Let's begin with a lysine. It sits on a helix of our target, a UPF0033 domain-containing protein from Aeromonas, with its positively charged tip among leucines, an isoleucine and a tyrosine. Our binder was a nanobody of 125 residues, edited one position at a time. Every structure and every effect on binding you'll hear about was computed, not measured.

Here is the target sequence: MERVDLRALRCPEPLIRVKLWLREAATGETRELLLSDPGSRRDIPRYLTRMGHHWETCEESADHLHLRVQVCHKELL

And here is the starting nanobody: QVQLVESGGGSVQAGGSLRLSCAASGYPLILFPTGWFRQAPGKEREGVAALNPELGSTYYADSVKGRFTVSLDNAKNTVYLQMNSLKPEDTALYYCAAVAFIEEGGLKASYYRYWGQGTQVTVSA

I'll number residues straight along each chain, without an antibody numbering scheme. That lysine is the target's K19. Around it lie L15, I16, L20 and R23, with P12 in a nearby loop, while a second helical stretch contributes D43, R46, Y47, R50 and M51. At the start, the binder's CDR1 lay against the first stretch, CDR3 against the second, and CDR2 reached between K19 and Y47. Each candidate was compared with the best design up to that point, which I'll call the working design. All edits were in the binder.

The first candidate was E54D, in CDR2. The glutamate formed a salt bridge with the target's K19, and both hydrogen-bonded to and rested against its Y47. The thing to know about E54D is that it weakened the predicted interaction. No reliable pose emerged, so I can't give you new contacts. Aspartate keeps the charge but is one carbon shorter, and in this setting it may have struggled to reach its partners. We kept the starting design.

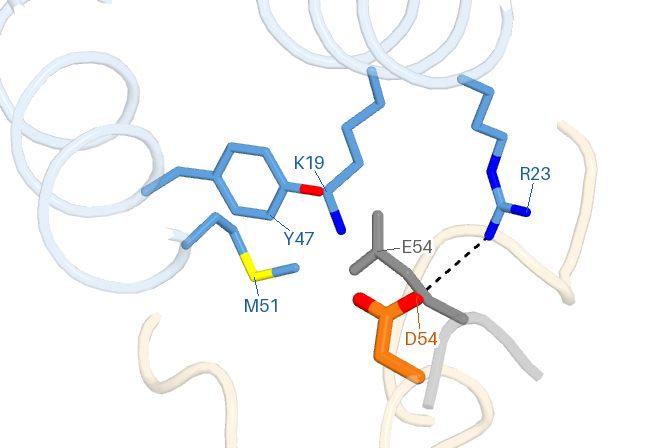
E54D beside the target's K19, R23, Y47 and M51, with the old side chain in gray, the new one in orange and target residues in blue. The close-ups each come from a single predicted structure, whose polar contacts are dashed; only those that persist from model to model count as bonds in the text.

E54K replaced the same glutamate, the partner of the target's K19 and Y47, with lysine. This made predicted binding far weaker. Again the pose was uncertain, but the likely chemistry is simple: an attraction to K19 became a meeting of positive charges. The glutamate stayed.

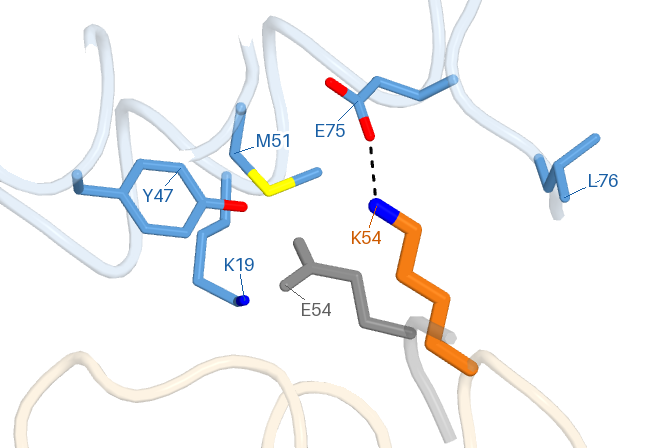
E54K with the target's K19, Y47, M51, E75 and L76.

Next came P33I, at a CDR1 proline that had no steady contact with the target. Carrying P33I, the binder was predicted to attach far more firmly. The isoleucine made no steady contact either, but the pose shifted. The binder's A100 gained a backbone hydrogen bond to the target's K19, E54 now packed against K19, and F101 against Y47, while the binder's F32 left L15 and K19. Proline restricts the backbone, so replacing it may have let the loops settle differently. This became the working design.

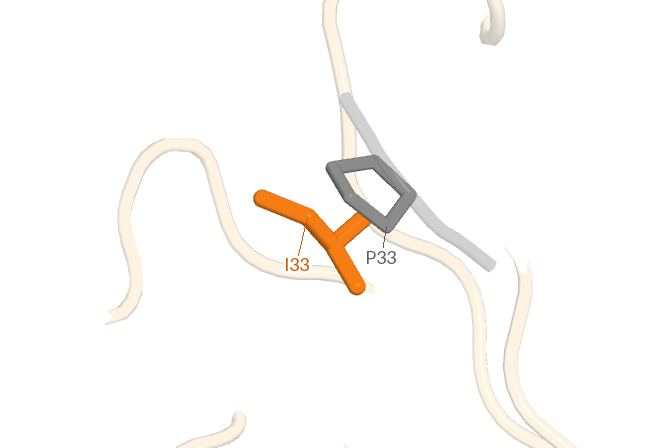
P33I, with no target residue near enough to be drawn.

Y114F removed the hydroxyl from a CDR3 tyrosine that rested on the target's P12. By the prediction, the binder bound about as well as before. Phenylalanine also lay on P12, which suggests that the ring was what made this contact. The edit wasn't carried forward.

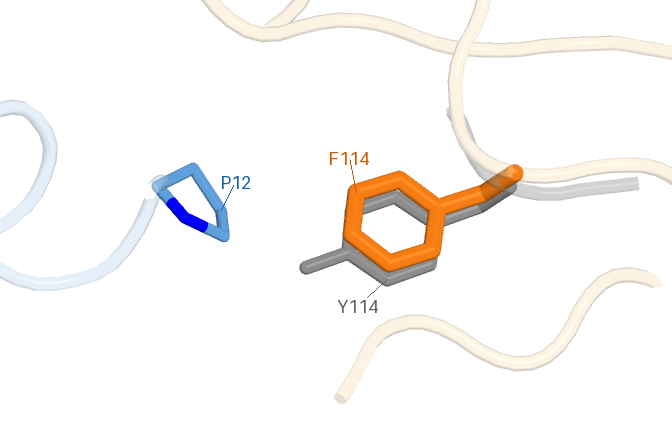
Y114F next to the target's P12.

Now to L31Y, in CDR1. The leucine nestled against the target's I16, K19 and L20, and its backbone hydrogen-bonded to K19. What you should know about L31Y is that it greatly weakened the modelled interaction. Tyrosine kept the hydrogen bond and the packing on K19 and L20, but touched R23 instead of I16. A large, flat ring with a polar tip probably suited this greasy patch poorly. Leucine remained.

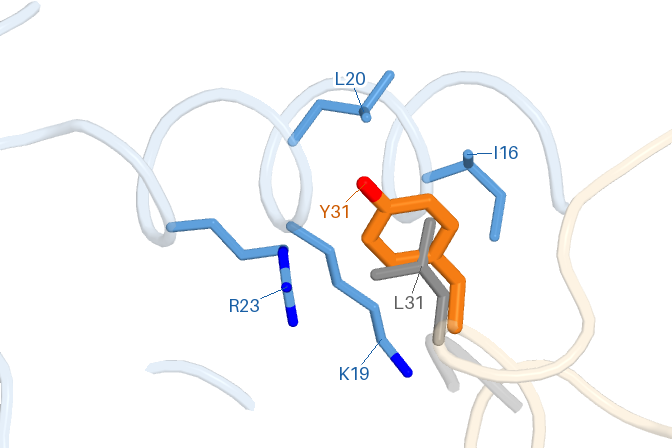
L31Y among the target's I16, K19, L20 and R23.

L31K put a lysine in place of that leucine, on the same patch of I16, K19 and L20. It made computed binding much weaker, and no trustworthy pose came out. Presumably a positive charge was unwelcome against hydrophobic side chains and so close to the target's K19 and R23. We set it aside.

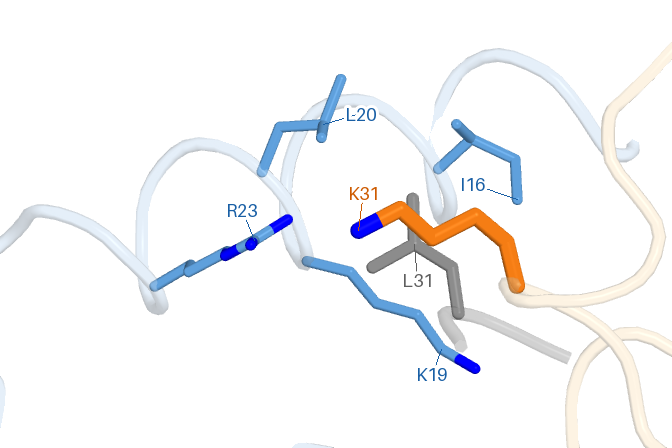
L31K and the target's I16, K19, L20 and R23.

With E54Y we returned to the glutamate, which now packed on the target's K19 and Y47 as well as bonding to them. With tyrosine there, the binder was expected to attach far less firmly. The ring lay against the target's Y47, M51 and L77, and the binder's F101 picked up L15, but the salt bridge and hydrogen bond were gone. Extra packing apparently couldn't pay for those losses, and the working design stood.

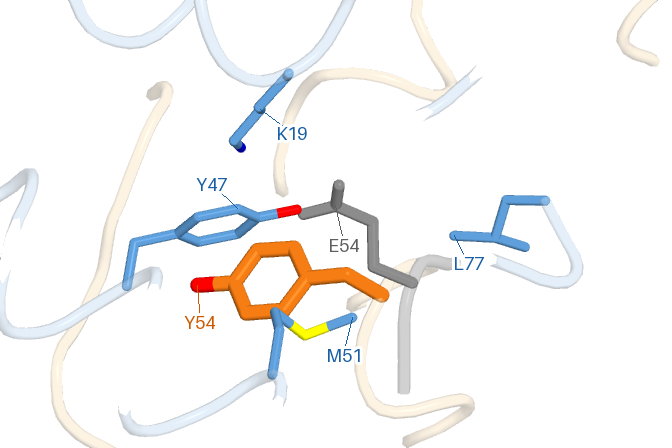
E54Y with the target's K19, Y47, M51 and L77.

I102V trimmed a CDR3 isoleucine whose contact at this stage was a backbone hydrogen bond to the target's R50. The prediction had this candidate binding essentially no differently. Valine preserved the bond, and elsewhere the binder's L55 met R50 and its F101 met L15. A bond made by the backbone plausibly cared little about one carbon in the side chain. We kept isoleucine.

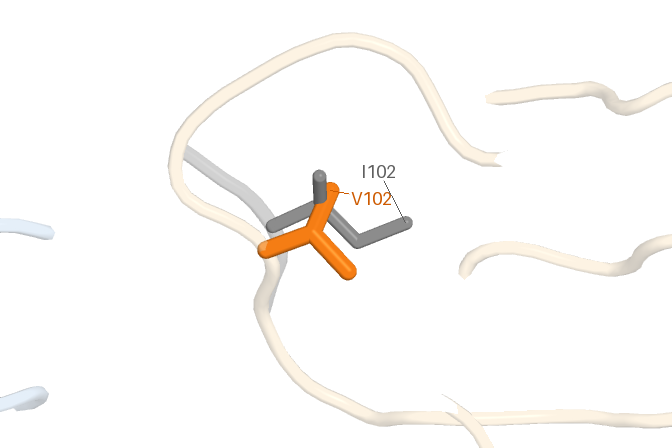
I102V, shown without target residues because none lies close enough.

Then came L55M, in CDR2, where the leucine leaned on the target's M51. The point about L55M is that it left the predicted interaction more or less alone. Methionine leaned on M51 too, and the binder's E103 gained a contact with the target's R46. One flexible hydrophobic side chain seemed to stand in for another, and the edit wasn't adopted.

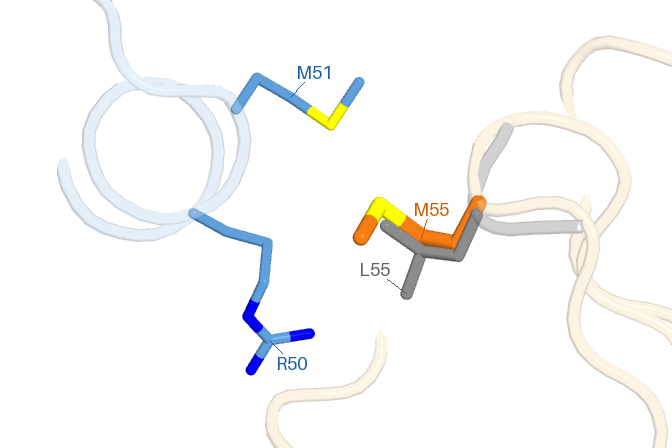
L55M near the target's R50 and M51.

L31G removed the side chain that covered the target's I16, K19 and L20. That made modelled binding far weaker. Glycine still made the backbone hydrogen bond to K19, but the position's packing vanished, and new contacts from the binder's P28 to L20 and F32 to P12 didn't compensate. I take this to mean the hydrophobic side chain mattered, though glycine may also have loosened the loop. Leucine stayed.

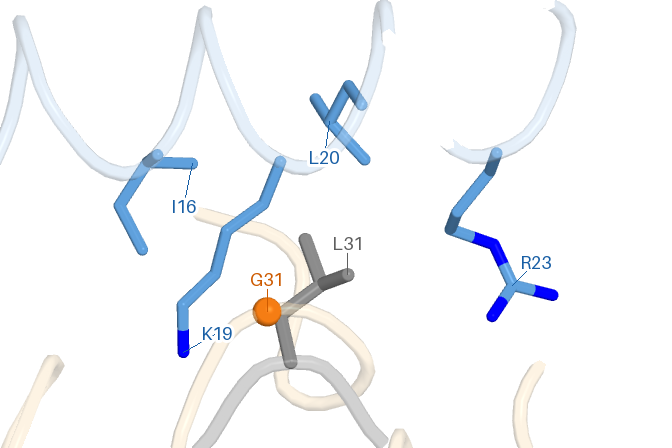
L31G facing the target's I16, K19, L20 and R23.

F101Y added a hydroxyl to a CDR3 ring that lay against the target's D43, R46 and Y47. Carrying it, the binder was predicted to attach about as firmly. Tyrosine held those contacts, extended to L15 and R50, and hydrogen-bonded to R50. Why no gain? The contacts don't tell us, although a new hydrogen bond often only replaces one to water. We stayed with phenylalanine.

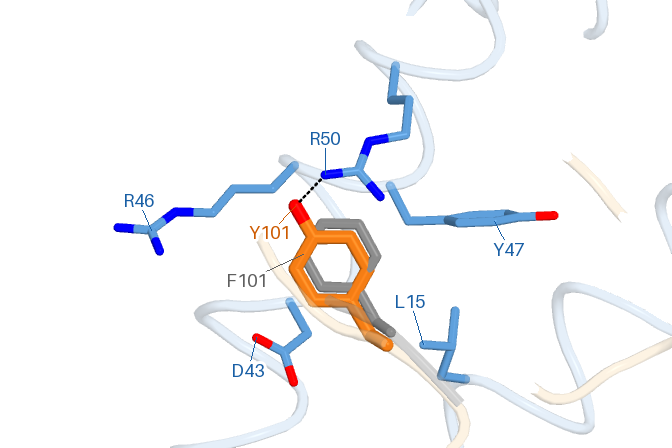
F101Y surrounded by the target's L15, D43, R46, Y47 and R50.

L31I exchanged the leucine on the target's I16, K19 and L20 for its isomer. In the calculation, this made the binder bind better. Isoleucine kept the backbone bond and packed on K19, L20 and R23. The binder's Y27 and P28 gained contact with L20, and its I30 with R23, while Y114 slipped off P12. Notice that tyrosine at position 31 had touched the very same residues, so the list of partners can't be the explanation. More likely, a compact, branched hydrophobe helped the whole loop sit against the helix. L31I joined P33I in the working design.

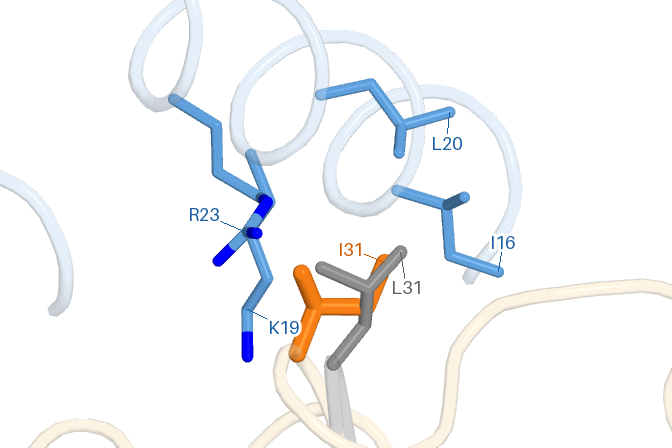
L31I alongside the target's I16, K19, L20 and R23.

A100P changed a CDR3 alanine whose contact was a backbone hydrogen bond to the target's K19. The thing to know about A100P is that it strengthened the predicted interaction. Proline retained that bond and laid its ring against the target's P12, L15, I16 and K19. The binder's Y114 returned to P12, while its L55 lost touch with R50. The ring probably filled a hydrophobic space that alanine had left open, and may have steadied the loop. We carried it forward.

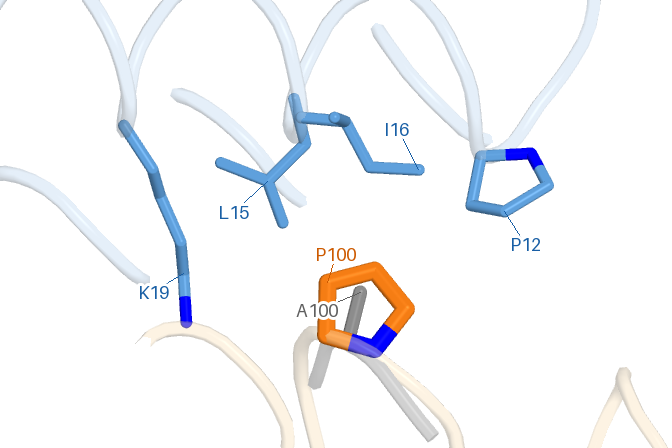
A100P with the target's P12, L15, I16 and K19.

E54V put valine where glutamate still bonded to the target's K19 and Y47. It made predicted binding far weaker. Valine merely grazed the target's M51. Short and nonpolar, it could offer neither a countercharge nor a hydrogen-bonding group, which likely accounts for the drop. We kept the glutamate.

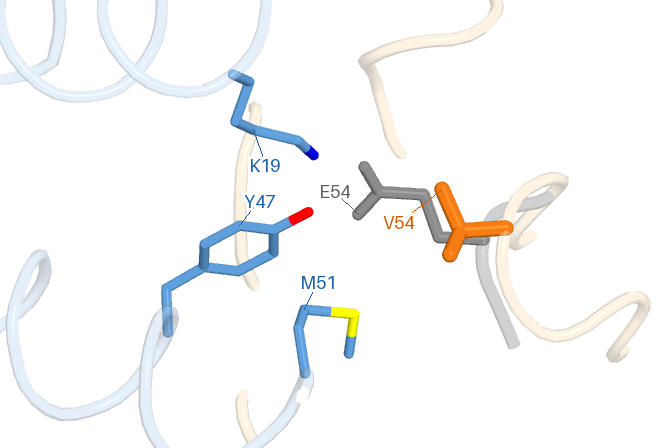
E54V near the target's K19, Y47 and M51.

P100L replaced the new proline, which sat on the target's P12, L15, I16 and K19. Carrying leucine, the binder was expected to attach less firmly. Leucine touched the same residues and kept the backbone bond, but over in CDR1, Y27 lost the target's E13 and L20, and P28 lost L20. Perhaps the bulkier side chain nudged CDR1 away, or perhaps proline's rigidity was missed. Proline remained.

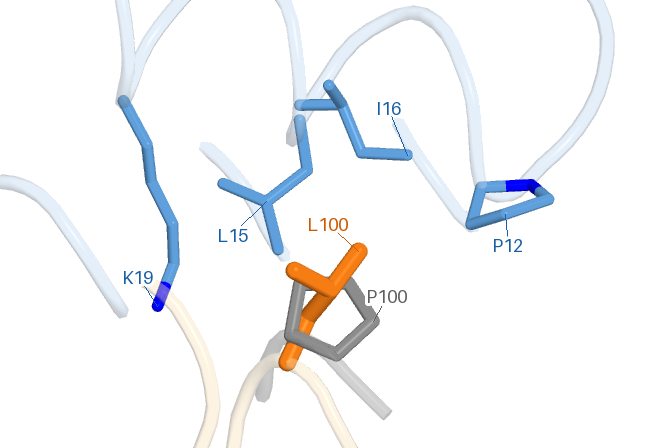
P100L against the target's P12, L15, I16 and K19.

E54D then came up again, now alongside P33I, L31I and A100P, with the glutamate still engaging the target's K19 and Y47. This time the prediction had the binder binding about the same. Aspartate made both the salt bridge and the hydrogen bond, and packed on Y47 and M51. The intervening edits may have positioned the binder so that a shorter acid sufficed, though we can't say which was responsible. An edit's effect can depend on its background. The working design kept E54.

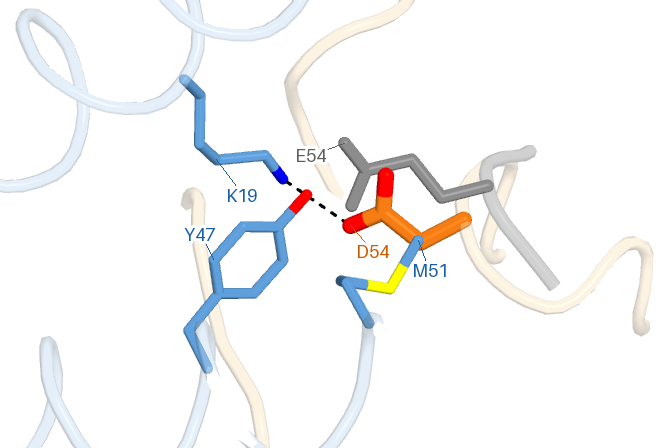
E54D in the edited nanobody, with the target's K19, Y47 and M51.

I30L altered a CDR1 isoleucine that only brushed the target's R23. What to know here is that the modelled interaction hardly changed. Leucine brushed R23 in the same way, and the binder's Y27 lost the target's E13 at no evident cost. So glancing a contact probably placed few demands on shape. We left isoleucine in place.

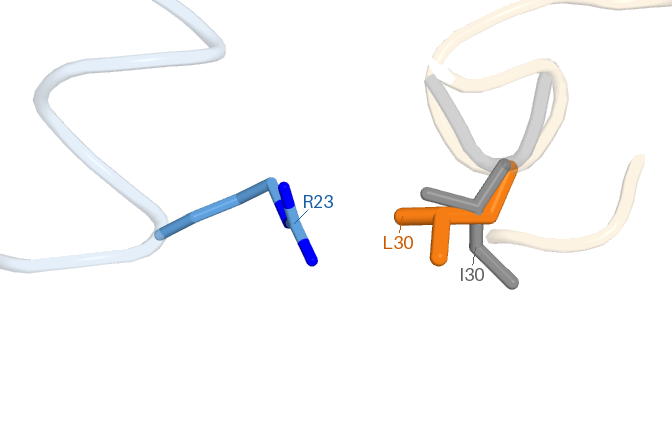
I30L beside the target's R23.

I30T put a smaller, polar residue at that light contact with the target's R23. It made no real difference to predicted binding. Threonine also skimmed R23, the binder's L55 gained the target's R50, and Y27 again let go of E13. Position 30 seemed peripheral enough to accept either polarity, and this edit wasn't kept.

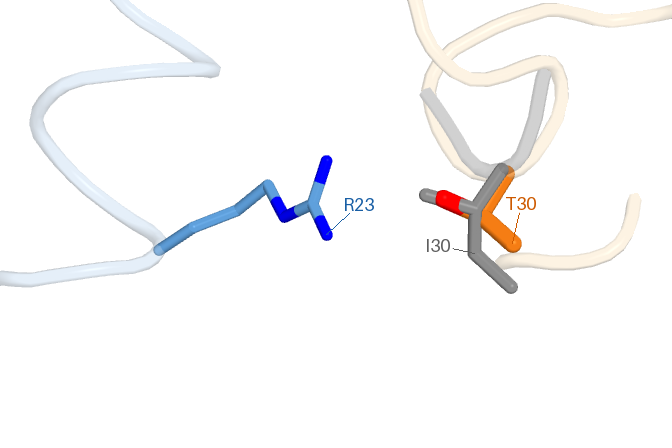
I30T beside the target's R23.

The best design overall was therefore L31I+P33I+A100P. It was predicted to bind far better than the starting nanobody, and its interface was modelled with confidence.

Here is its sequence: QVQLVESGGGSVQAGGSLRLSCAASGYPLIIFITGWFRQAPGKEREGVAALNPELGSTYYADSVKGRFTVSLDNAKNTVYLQMNSLKPEDTALYYCAAVPFIEEGGLKASYYRYWGQGTQVTVSA

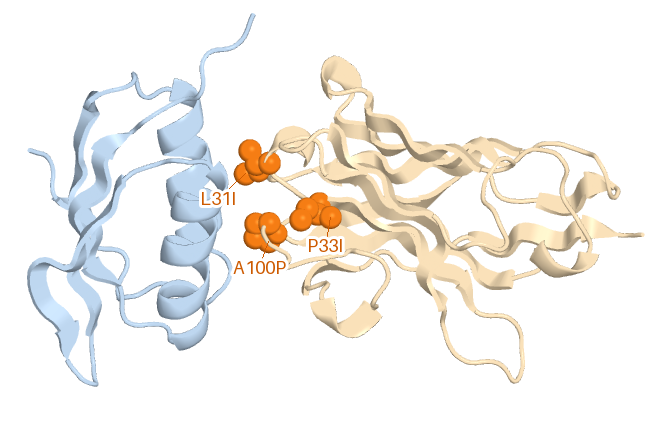
The whole final complex, with the target in pale blue, the binder in pale orange and the side chains that differ from the start as orange spheres.

So what did this target want? The predictions favored surrounding its K19, with an acid at binder position 54 and backbone hydrogen bonds from positions 31 and 100. Glutamate, which also bonded to the target's Y47, was the safer acid, since aspartate matched it only in the later background. They favored a branched aliphatic residue at 31, ideally isoleucine, which in the final model covered the target's I16, K19, L20 and R23. At 100 they favored proline, lying on P12, L15, I16 and K19. And at 33 they strongly preferred isoleucine to proline, even without a direct contact.

Around that core, the binder's Y27, P28 and F32 covered the target's I16 and L20 between them, with Y27 hydrogen-bonding to E13, and E103 formed a salt bridge with R46, though none of these was varied. Either phenylalanine or tyrosine served at 101 and 114, and positions 30, 55 and 102 tolerated the modest changes tried. What the predictions advised against was a positive or uncharged replacement for the acid at 54, a bulky ring, a positive charge or a missing side chain at 31, and trading the proline at 100 for leucine.